# Editing a minibinder against Enhancer of rudimentary homolog

The target, Enhancer of rudimentary homolog: MQCGRVTLLLTRGLTGSLVALCPNGRRVVIVDLGPALSNMSHTILLVQPTKRPEGRTYADYESVNECMEGVCKMYEEHLKRMNPNSPSITYDISQLFDFIDDLADLSCLVYRADTQTYQPNNKDWIKEKIYILLRRQAQQAGK

The starting binder: DEEDFVRFAASIARRIMRRARRRRARDGEGPASVRRRVVRVLQEIFSYYGSRLSREMLSRALSA

In silico complex, binder last:
């Protein structure tokens, strides 16, 4: 298992399952990041791909984890357009983070039941959340 | 364009209201609480993007 700056190679298979390739050669199926019982918070993703504000879009999810999977899939759709004949999509997590950095804006609003408001979160928070969730699953399976 | 941004924000507000209606019995949230949540979301979106929230837009989003 790599420490420090982590290289995490991710492959989206034909069935839609995400698989992480650990440094020790083990392949770990990333369990659905969707609505886990501990993280059922309505989450709204706000996307501005370029400087043009008319290109703004959104998506919403039932949990933060589902939203983070949605961000991964957004990058994967970008890769599919670049490589339409590939049967599967493989990328390093650093490539996903570079893609996020190149977006003009990316943020998410996470519902907080205690205040009945939505808390805004920026690109850095989103990248950190994705990293923690994917790393945690890769570590658990490698044990 | 400002009109595009207003439409974008209003579509999000309508999504929140639809979600709240679907989950009303489960969440126990009444209509007034849903309305307050929509207003707070719109305020947050407008503040984040540096835009003014109009009373007409609020009225339309809440009555949809």
């Amino acid at each position: 298992m790599q420490c420090g700056r982590v290289t995490l190679l991710l492959t989206r298979g034909l069935t839609g399952s995400l698989v992480a390739l650990c440094p020790n050669g083990r392949r770990v199926v990333i369990v659905d990041l969707g609505p886990a019982l501990s993280n059922m918070s309505h989450t709204i993703l706000l996307v501005q791909p370029t400087k043009r504000p008319e290109g703004r879009t959104y998506a919403d999810y039932e949990s933060v984890n589902e939203c983070m999977e949605g961000v991964c899939k957004m990058y994967e759709e970008h890769l599919k357009r670049m490589n339409p004949n590939s049967p599967s999509i493989t990328y390093d997590i650093s490539q996903l983070f570079d893609f996020i950095d190149d977006l003009a804006d990316l943020s998410c609003l996470v519902y907080r039941a205690d205040t009945q408001t939505y808390q805004p979160n920026n690109k850095d928070w989103i990248k950190e959340k994705i990293y923690i969730l994917l790393r945690r699953q890769a570590q658990q399976a490698g044990k | 364009d400002e009109e595009d941004f207003v439409r974008f924000a209003a579509s999000i507000a309508r999504r929140i209201m639809r979600r709240a209606r679907r989950r009303r019995a489960r969440d126990g949230e009444g209509p007034a609480s849903v309305r307050r949540r929509v207003v707070r979301v719109l305020q947050e979106i407008f503040s984040y993007y540096g835009s003014r929230l109009s009373r007409e837009m609020l009225s339309r989003a809440l009555s949809a």

All structures and binding outcomes described here were computed rather than measured.

## Round 1: Lysine in place of Arg23

The binder bearing lysine in place of Arg23 was predicted to perform like the starting design, which remained the reference, the design to beat. On the binder's first helix, either side chain formed a salt bridge with target Glu62, suggesting that either positive group could serve.

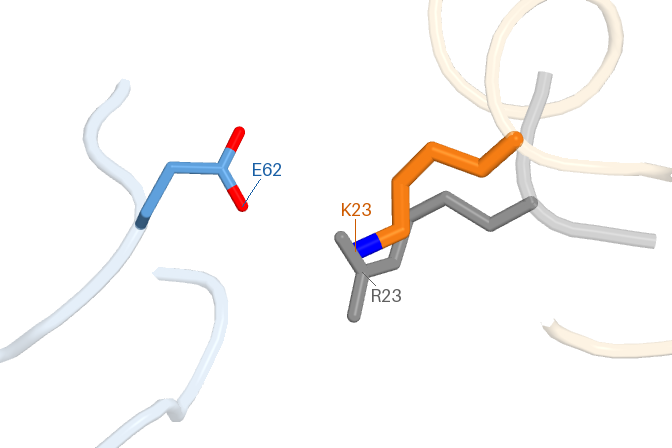
Lysine in place of Arg23 near target Glu62, with the old side chain gray, the new one orange and the target residue blue. Here and below, any dashes link polar atoms that lie close in one sampled model; the text counts only contacts that most of the models share.

## Round 2: Histidine in place of Arg19

Histidine in place of Arg19 was evaluated for its effect on binding, and the prediction was neutral. This first-helix arginine had rested against target His42 and paired with target Glu62. The variant could not be placed reliably, so its contacts were unknown, and the edit was not kept.

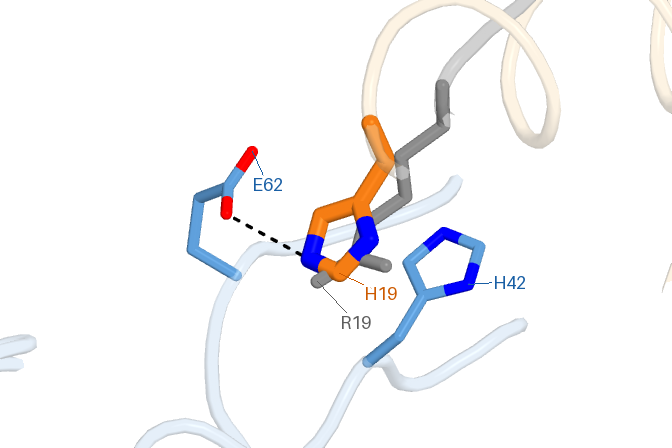
Histidine in place of Arg19, with target His42 and Glu62.

## Round 3: Lysine in place of Arg15, glutamine in place of Arg37 and Glu44

With lysine in place of Arg15 and glutamine in place of both Arg37 and Glu44, predicted engagement was comparable to that of the reference. Arg15, on the first helix, had formed a salt bridge with target Asp60. On the second, Arg37 had lain against target Tyr111 and Tyr118, and Glu44 against target Pro120. The new contacts were uncertain, and the reference stood.

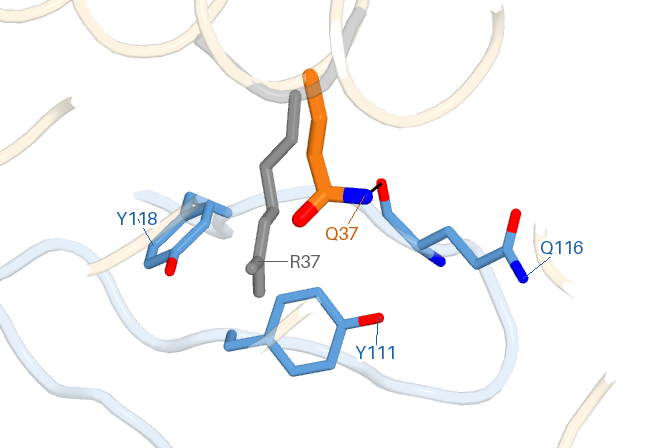
Glutamine in place of Arg37, with target Tyr111, Gln116 and Tyr118.

## Round 4: Valine in place of Ser33

Carrying valine in place of Ser33, the binder roughly matched the reference in predicted strength. Neither side chain at this second-helix position touched the target consistently, which probably explained the indifference. Serine stayed.

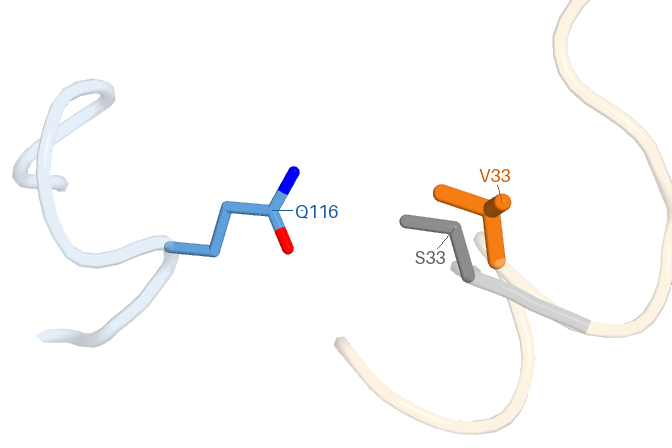
Valine in place of Ser33, with target Gln116.

## Round 5: Phenylalanine in place of Arg19

The binder bearing phenylalanine in place of Arg19 was predicted to underperform the reference and was set aside. Its placement was uncertain, but phenylalanine cannot form a salt bridge with target Glu62. Since histidine had been tolerated, losing polarity may have mattered more than losing arginine itself.

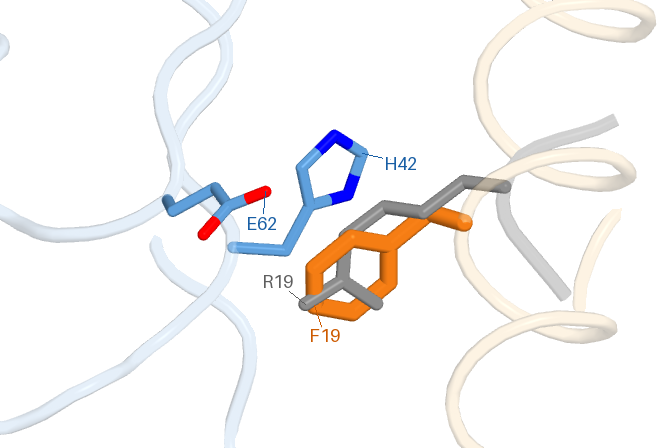
Phenylalanine in place of Arg19, with target His42 and Glu62.

## Round 6: Valine in place of Arg19, leucine in place of Arg23

Valine in place of Arg19 and leucine in place of Arg23 were evaluated together, and the prediction was unfavorable. No dependable structure emerged, but the edits replaced the charged partners of target Glu62 with hydrocarbon, plausibly a poor neighbor for a carboxylate. Neither was kept.

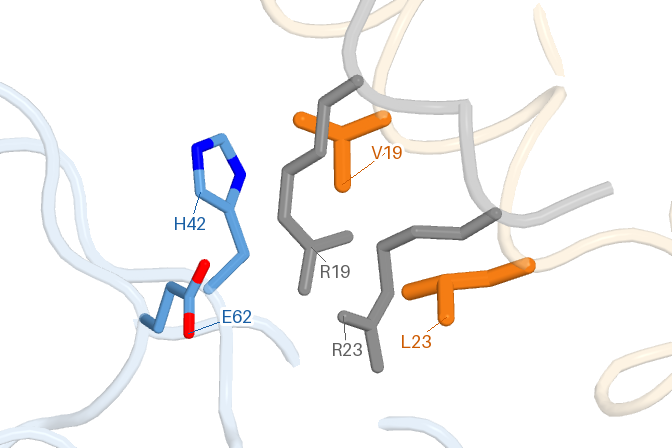
Valine in place of Arg19 and leucine in place of Arg23, with target His42 and Glu62.

## Round 7: Tyrosine in place of Ile12, Arg37 and Ile45

Tyrosine in place of each of Ile12, Arg37 and Ile45 reduced predicted engagement, and the reference stood. Ile12, on the first helix, had touched target Tyr58, while Arg37 had met target Tyr111 and Tyr118, and Ile45, on the second helix, target Leu109. The bulky rings may have crowded the interface, but the geometry was uncertain and no single edit could be blamed.

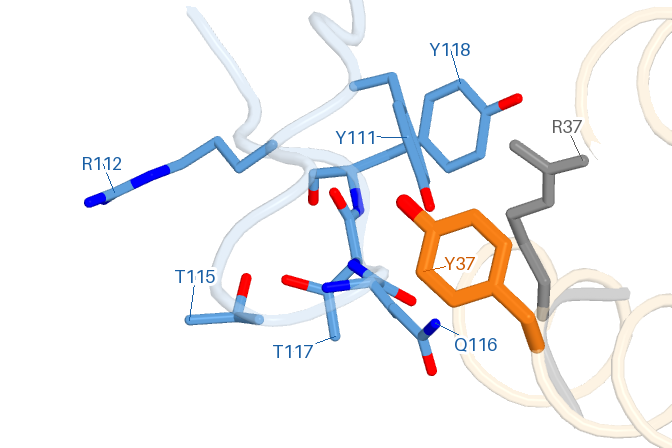
Tyrosine in place of Arg37, overlaid on the earlier design's pose, with target Tyr111, Arg112, Thr115, Gln116, Thr117 and Tyr118.

## Round 8: Phenylalanine in place of Ser11, leucine in place of Arg37

Carrying phenylalanine in place of Ser11 and leucine in place of Arg37, the binder was expected to bind about as strongly as the reference. On the first helix, Ser11's backbone hydrogen bond with target Tyr58 gave way to packing against target Tyr58, Ala59 and Asp60. Leu37 met target Gln116 instead of the tyrosines.

The binder shifted, bringing its Asp4 to target Glu54 and its Tyr48 to target Pro120, while its Phe8 left target Arg56 and Thr57 and its Ile12 left target Tyr58. Gains and losses apparently balanced, and neither edit was kept.

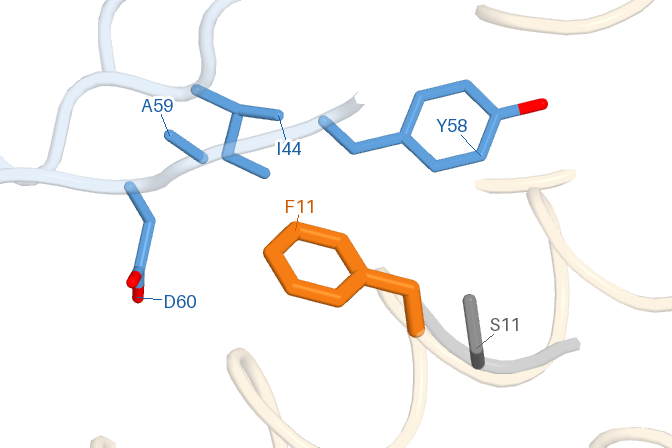
Phenylalanine in place of Ser11, with target Ile44, Tyr58, Ala59 and Asp60.

## Round 9: Asparagine in place of Arg19, valine in place of Arg40

The binder bearing asparagine in place of Arg19 and valine in place of Arg40 was predicted to perform like the reference, which was retained. Arg40, on the second helix, had leaned on target Thr117. The new contacts were unresolved, but the result fitted the idea that a polar residue could substitute for Arg19 beside target His42 and Glu62.

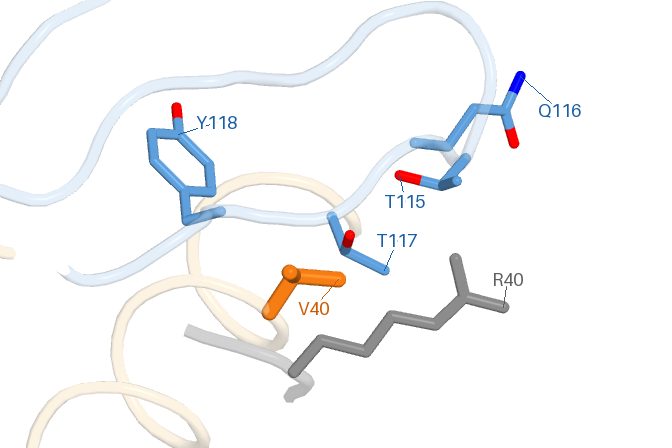
Valine in place of Arg40, with target Thr115, Gln116, Thr117 and Tyr118.

## Round 10: Serine in place of Arg40, glutamine in place of Glu44

Serine in place of Arg40 and glutamine in place of Glu44 were evaluated together, and the prediction was strongly favorable. Ser40 kept the contact with target Thr117 and added a hydrogen bond to the backbone of target Tyr118. Gln44 still met target Pro120 and reached target Leu109, which binder Ile45 no longer touched. Binder Arg36 and Arg37 gained hydrogen bonds to target Gln116 and Tyr118, respectively.

A small hydroxyl side chain and an uncharged amide may have let the second helix settle against this target strand. Neither edit was isolated, and Gln44 had brought no evident gain in different company in round 3. This design became the reference.

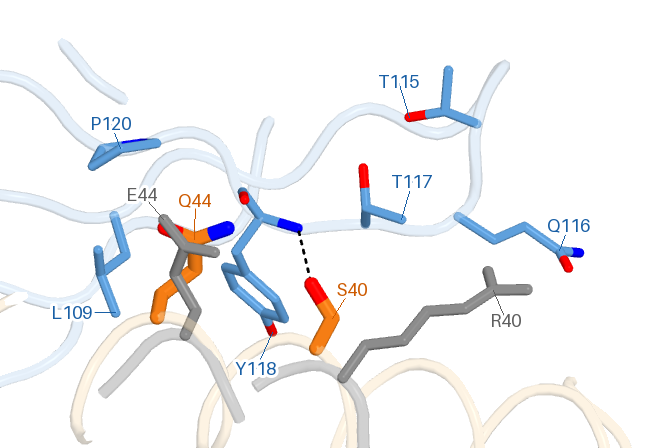
Serine in place of Arg40 and glutamine in place of Glu44, with target Leu109, Thr117, Tyr118 and Pro120.

## Round 11: Valine in place of Arg15

Valine in place of Arg15 greatly reduced predicted engagement relative to the new reference. Valine still touched target Tyr58 and Asp60, but the salt bridge to Asp60 disappeared, as did binder Arg37's hydrogen bond to target Tyr118. Together with the tolerance of lysine in round 3, this suggested that positive charge mattered here. Arginine stayed.

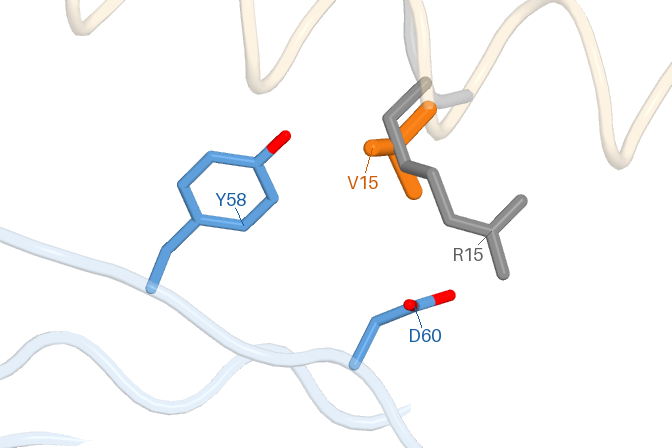
Valine in place of Arg15, with target Tyr58 and Asp60.

## Round 12: Proline in place of Ser11, glutamate in place of Arg37

Carrying proline in place of Ser11 and glutamate in place of Arg37, the binder formed a far weaker predicted interaction than the reference. Pro11 touched target Tyr58 without the backbone hydrogen bond, and Glu37 hydrogen-bonded to target Tyr111 but lost target Tyr118. Binder Ile12 gained target Ile44, whereas binder Arg23 and Arg36 lost their bonds to target Glu62 and Gln116. Proline's tendency to disrupt helices or the charge reversal could have been responsible, and both edits were dropped.

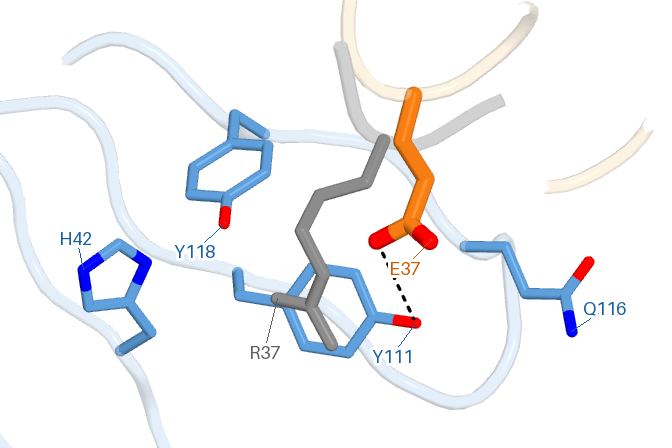
Glutamate in place of Arg37, with target His42, Tyr111, Gln116 and Tyr118.

## Round 13: Leucine in place of Ile12, asparagine in place of Tyr48

The binder bearing leucine in place of Ile12 and asparagine in place of Tyr48 was predicted to underperform the reference. Leu12 kept target Tyr58 and added target Ile44, and binder Ser11 gained a hydrogen bond to Tyr58. On the second helix, Asn48 preserved the hydrogen bond to target Asp105 but lost the ring's packing against it and target Ser107. That loss was a plausible, unproven cause. Neither edit was kept.

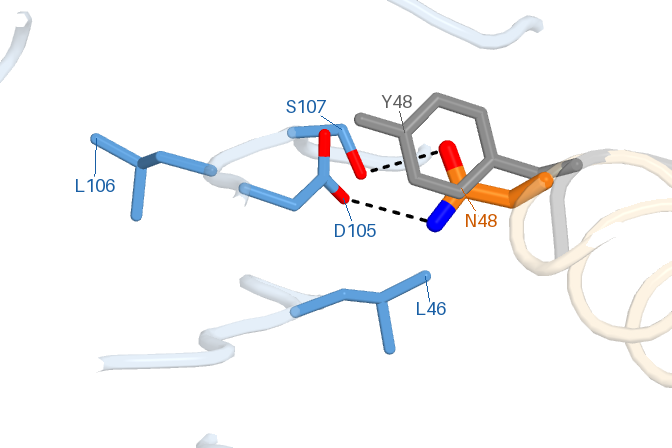
Asparagine in place of Tyr48, with target Leu46, Asp105, Leu106 and Ser107.

## Round 14: Proline in place of Ser11, glutamate in place of Gln44

Proline in place of Ser11 and glutamate in place of Gln44 were evaluated together, and the prediction was strongly unfavorable. Pro11 again lacked the hydrogen bond to target Tyr58, and Glu44 left target Leu109 and Pro120, only grazing target Thr117. The binder shifted: its Arg37 reached target Gln116, its Arg23 traded target Glu62 for Tyr111, and its Phe8 and Arg15 lost packing against target Tyr58 and Asp60, respectively. A charge may have suited the nonpolar patch less than an amide did, but proline confounded the comparison. The reference stood.

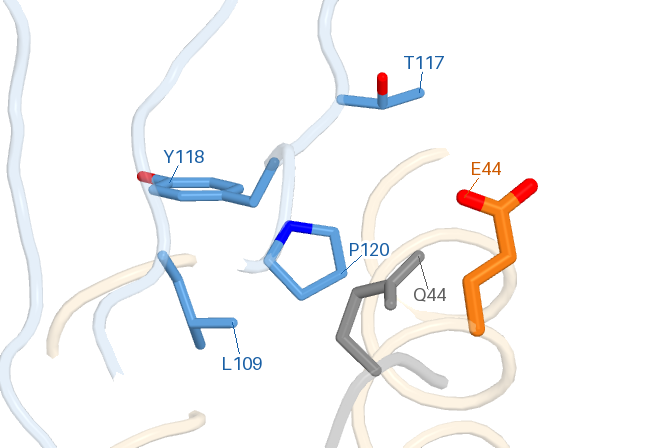
Glutamate in place of Gln44, with target Leu109, Thr117, Tyr118 and Pro120.

## Round 15: Leucine in place of Phe8, lysine in place of Arg36 and Arg37

With leucine in place of Phe8 and lysine in place of both Arg36 and Arg37, predicted engagement fell far below that of the reference. Phe8, on the first helix, had spanned target Arg56, Thr57 and Tyr58, whereas leucine reached only Thr57. Lys36 merely brushed target Gln116, losing the hydrogen bond, and Lys37 kept target Tyr111 but lost Tyr118. Binder Ser11 gained a hydrogen bond to target Tyr58, while binder Ile16 left target Ile44. Flat aromatic and guanidinium groups probably covered these strands better, and the edits were discarded.

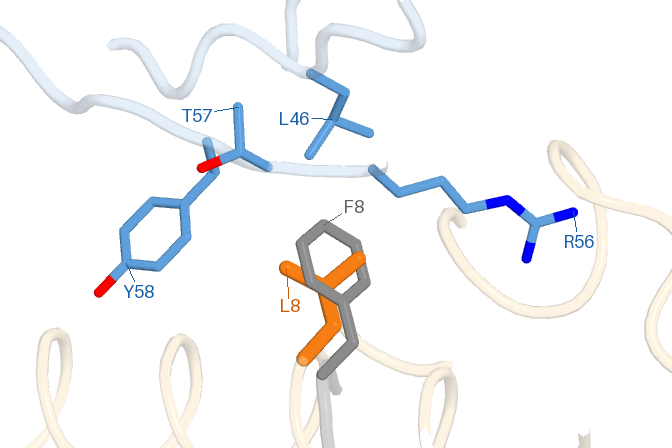
Leucine in place of Phe8, with target Leu46, Arg56, Thr57 and Tyr58.

## Round 16: Methionine in place of Arg19

Carrying methionine in place of Arg19, the binder was expected to bind far more weakly than the reference. Methionine preserved the contact with target His42 but not the salt bridge to target Glu62. Every variant with a nonpolar residue here had lost ground, while those with histidine or asparagine had matched the earlier reference, suggesting a need for polarity. Arginine stayed.

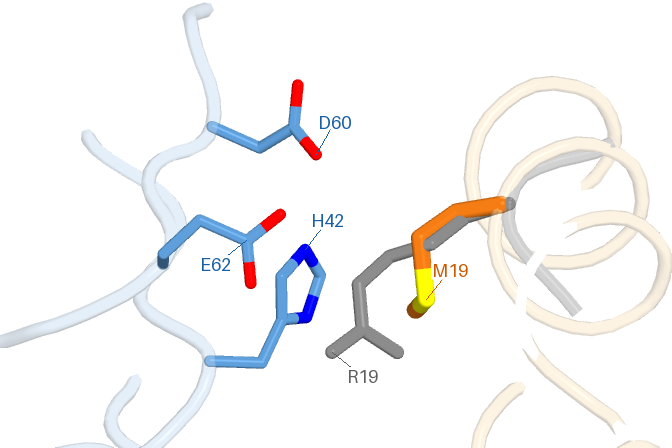
Methionine in place of Arg19, with target His42, Asp60 and Glu62.

## Round 17: Methionine in place of Ser11, glutamate in place of Ser40

The binder bearing methionine in place of Ser11 and glutamate in place of Ser40 was predicted to fall far short of the reference and was not kept. The serines had made hydrogen bonds with target Tyr58 and Tyr118, respectively. Glutamate cannot donate a hydrogen bond as serine's hydroxyl can, but without a trustworthy structure the cause remained open.

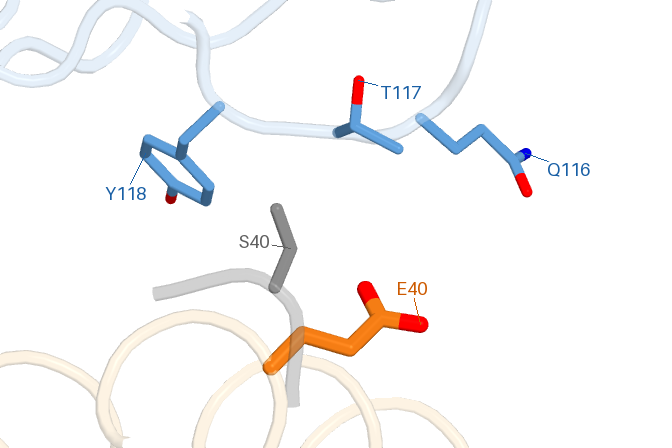
Glutamate in place of Ser40, with target Gln116, Thr117 and Tyr118.

## Round 18: Histidine in place of Tyr48

Histidine in place of Tyr48 was evaluated for its effect on binding, and the prediction was favorable. Histidine kept both the packing and the hydrogen bond with target Asp105, and hydrogen-bonded to target Ser107, which tyrosine had only rested against. A compact ring with two nitrogens apparently suited this polar site, even though binder Phe5 lost contact with target Arg56. This design became the reference.

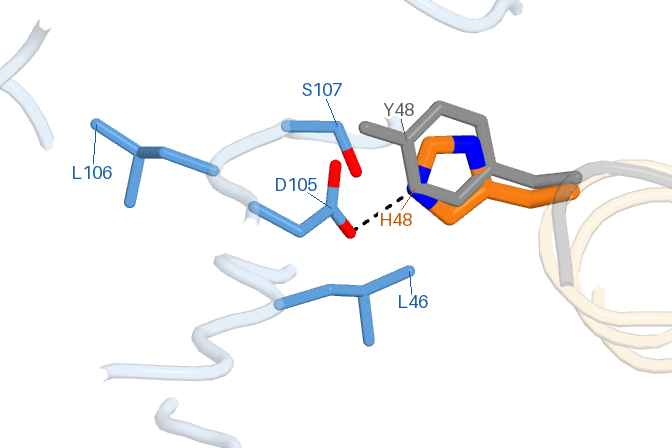
Histidine in place of Tyr48, with target Leu46, Asp105, Leu106 and Ser107.

## Round 19: Methionine in place of Ser11, alanine in place of Val41, glutamate in place of Gln43

With methionine in place of Ser11, alanine in place of Val41 and glutamate in place of Gln43, predicted engagement improved on the reference. Met11 lay against target Tyr58, replacing the backbone hydrogen bond, and binder Ile12 gained target Ile44. On the second helix, Ala41 kept valine's contact with target Tyr118, while position 43 made no consistent contact before or after.

Better nonpolar packing may have helped, although no edit could be credited alone. The result also hinted that Glu40 had been the greater liability in round 17. All three edits were kept.

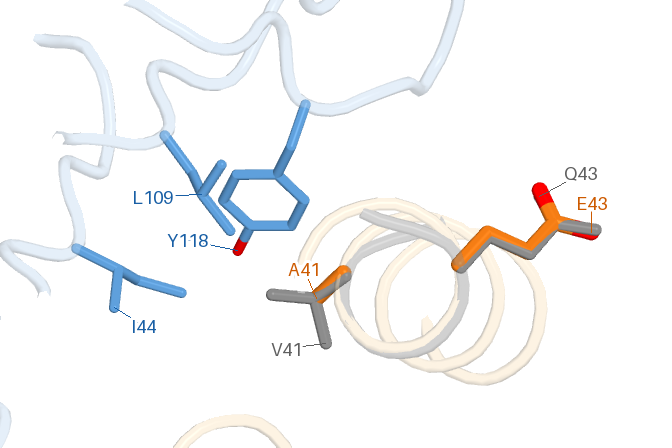
Alanine in place of Val41 and glutamate in place of Gln43, with target Ile44, Leu109 and Tyr118.

## The resulting design and the target's preferences

The best design carried Met11, Ser40, Ala41, Glu43, Gln44 and His48. It was predicted to bind far better than the starting binder, and its interface was modelled with confidence.

Its sequence: DEEDFVRFAAMIARRIMRRARRRRARDGEGPASVRRRVVSALEQIFSHYGSRLSREMLSRALSA

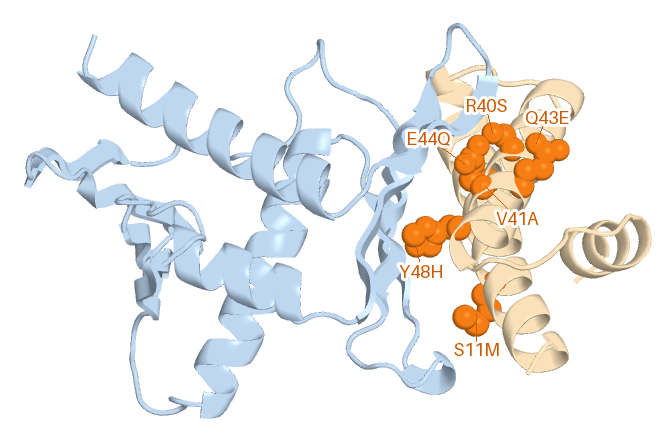
The whole final complex, with the target pale blue, the binder pale orange and side chains that differ from the start as orange spheres.

On the binder's first helix, the predictions favored nonpolar side chains followed by positive ones. Aromatic Phe8 covered target Arg56 through Tyr58, while Met11, Ile12 and Ile16 together covered target Tyr58, Ile44 and Tyr118. Arg15 paired with target Asp60, and Arg19 and Arg23 with target Glu62. Lysine at 23 and polar substitutes at 19 were tolerated in the starting design.

On the second helix, they favored arginines at 36 and 37 for target Gln116, Tyr111 and Tyr118, a small hydrogen-bonding residue at 40 and a small nonpolar one at 41 beside target Tyr118, and a neutral amide at 44 over target Leu109 and Pro120. Histidine at 48, bridging target Asp105 and Ser107, was the only gain traced to a single edit.

The predictions disfavored nonpolar residues at binder positions 15 and 19. With less certainty, because these edits came in combinations, they also argued against proline at 11, glutamate at 37, 40 or 44, asparagine at 48, tyrosines at 12, 37 and 45 together, and giving up the flat groups of Phe8, Arg36 and Arg37.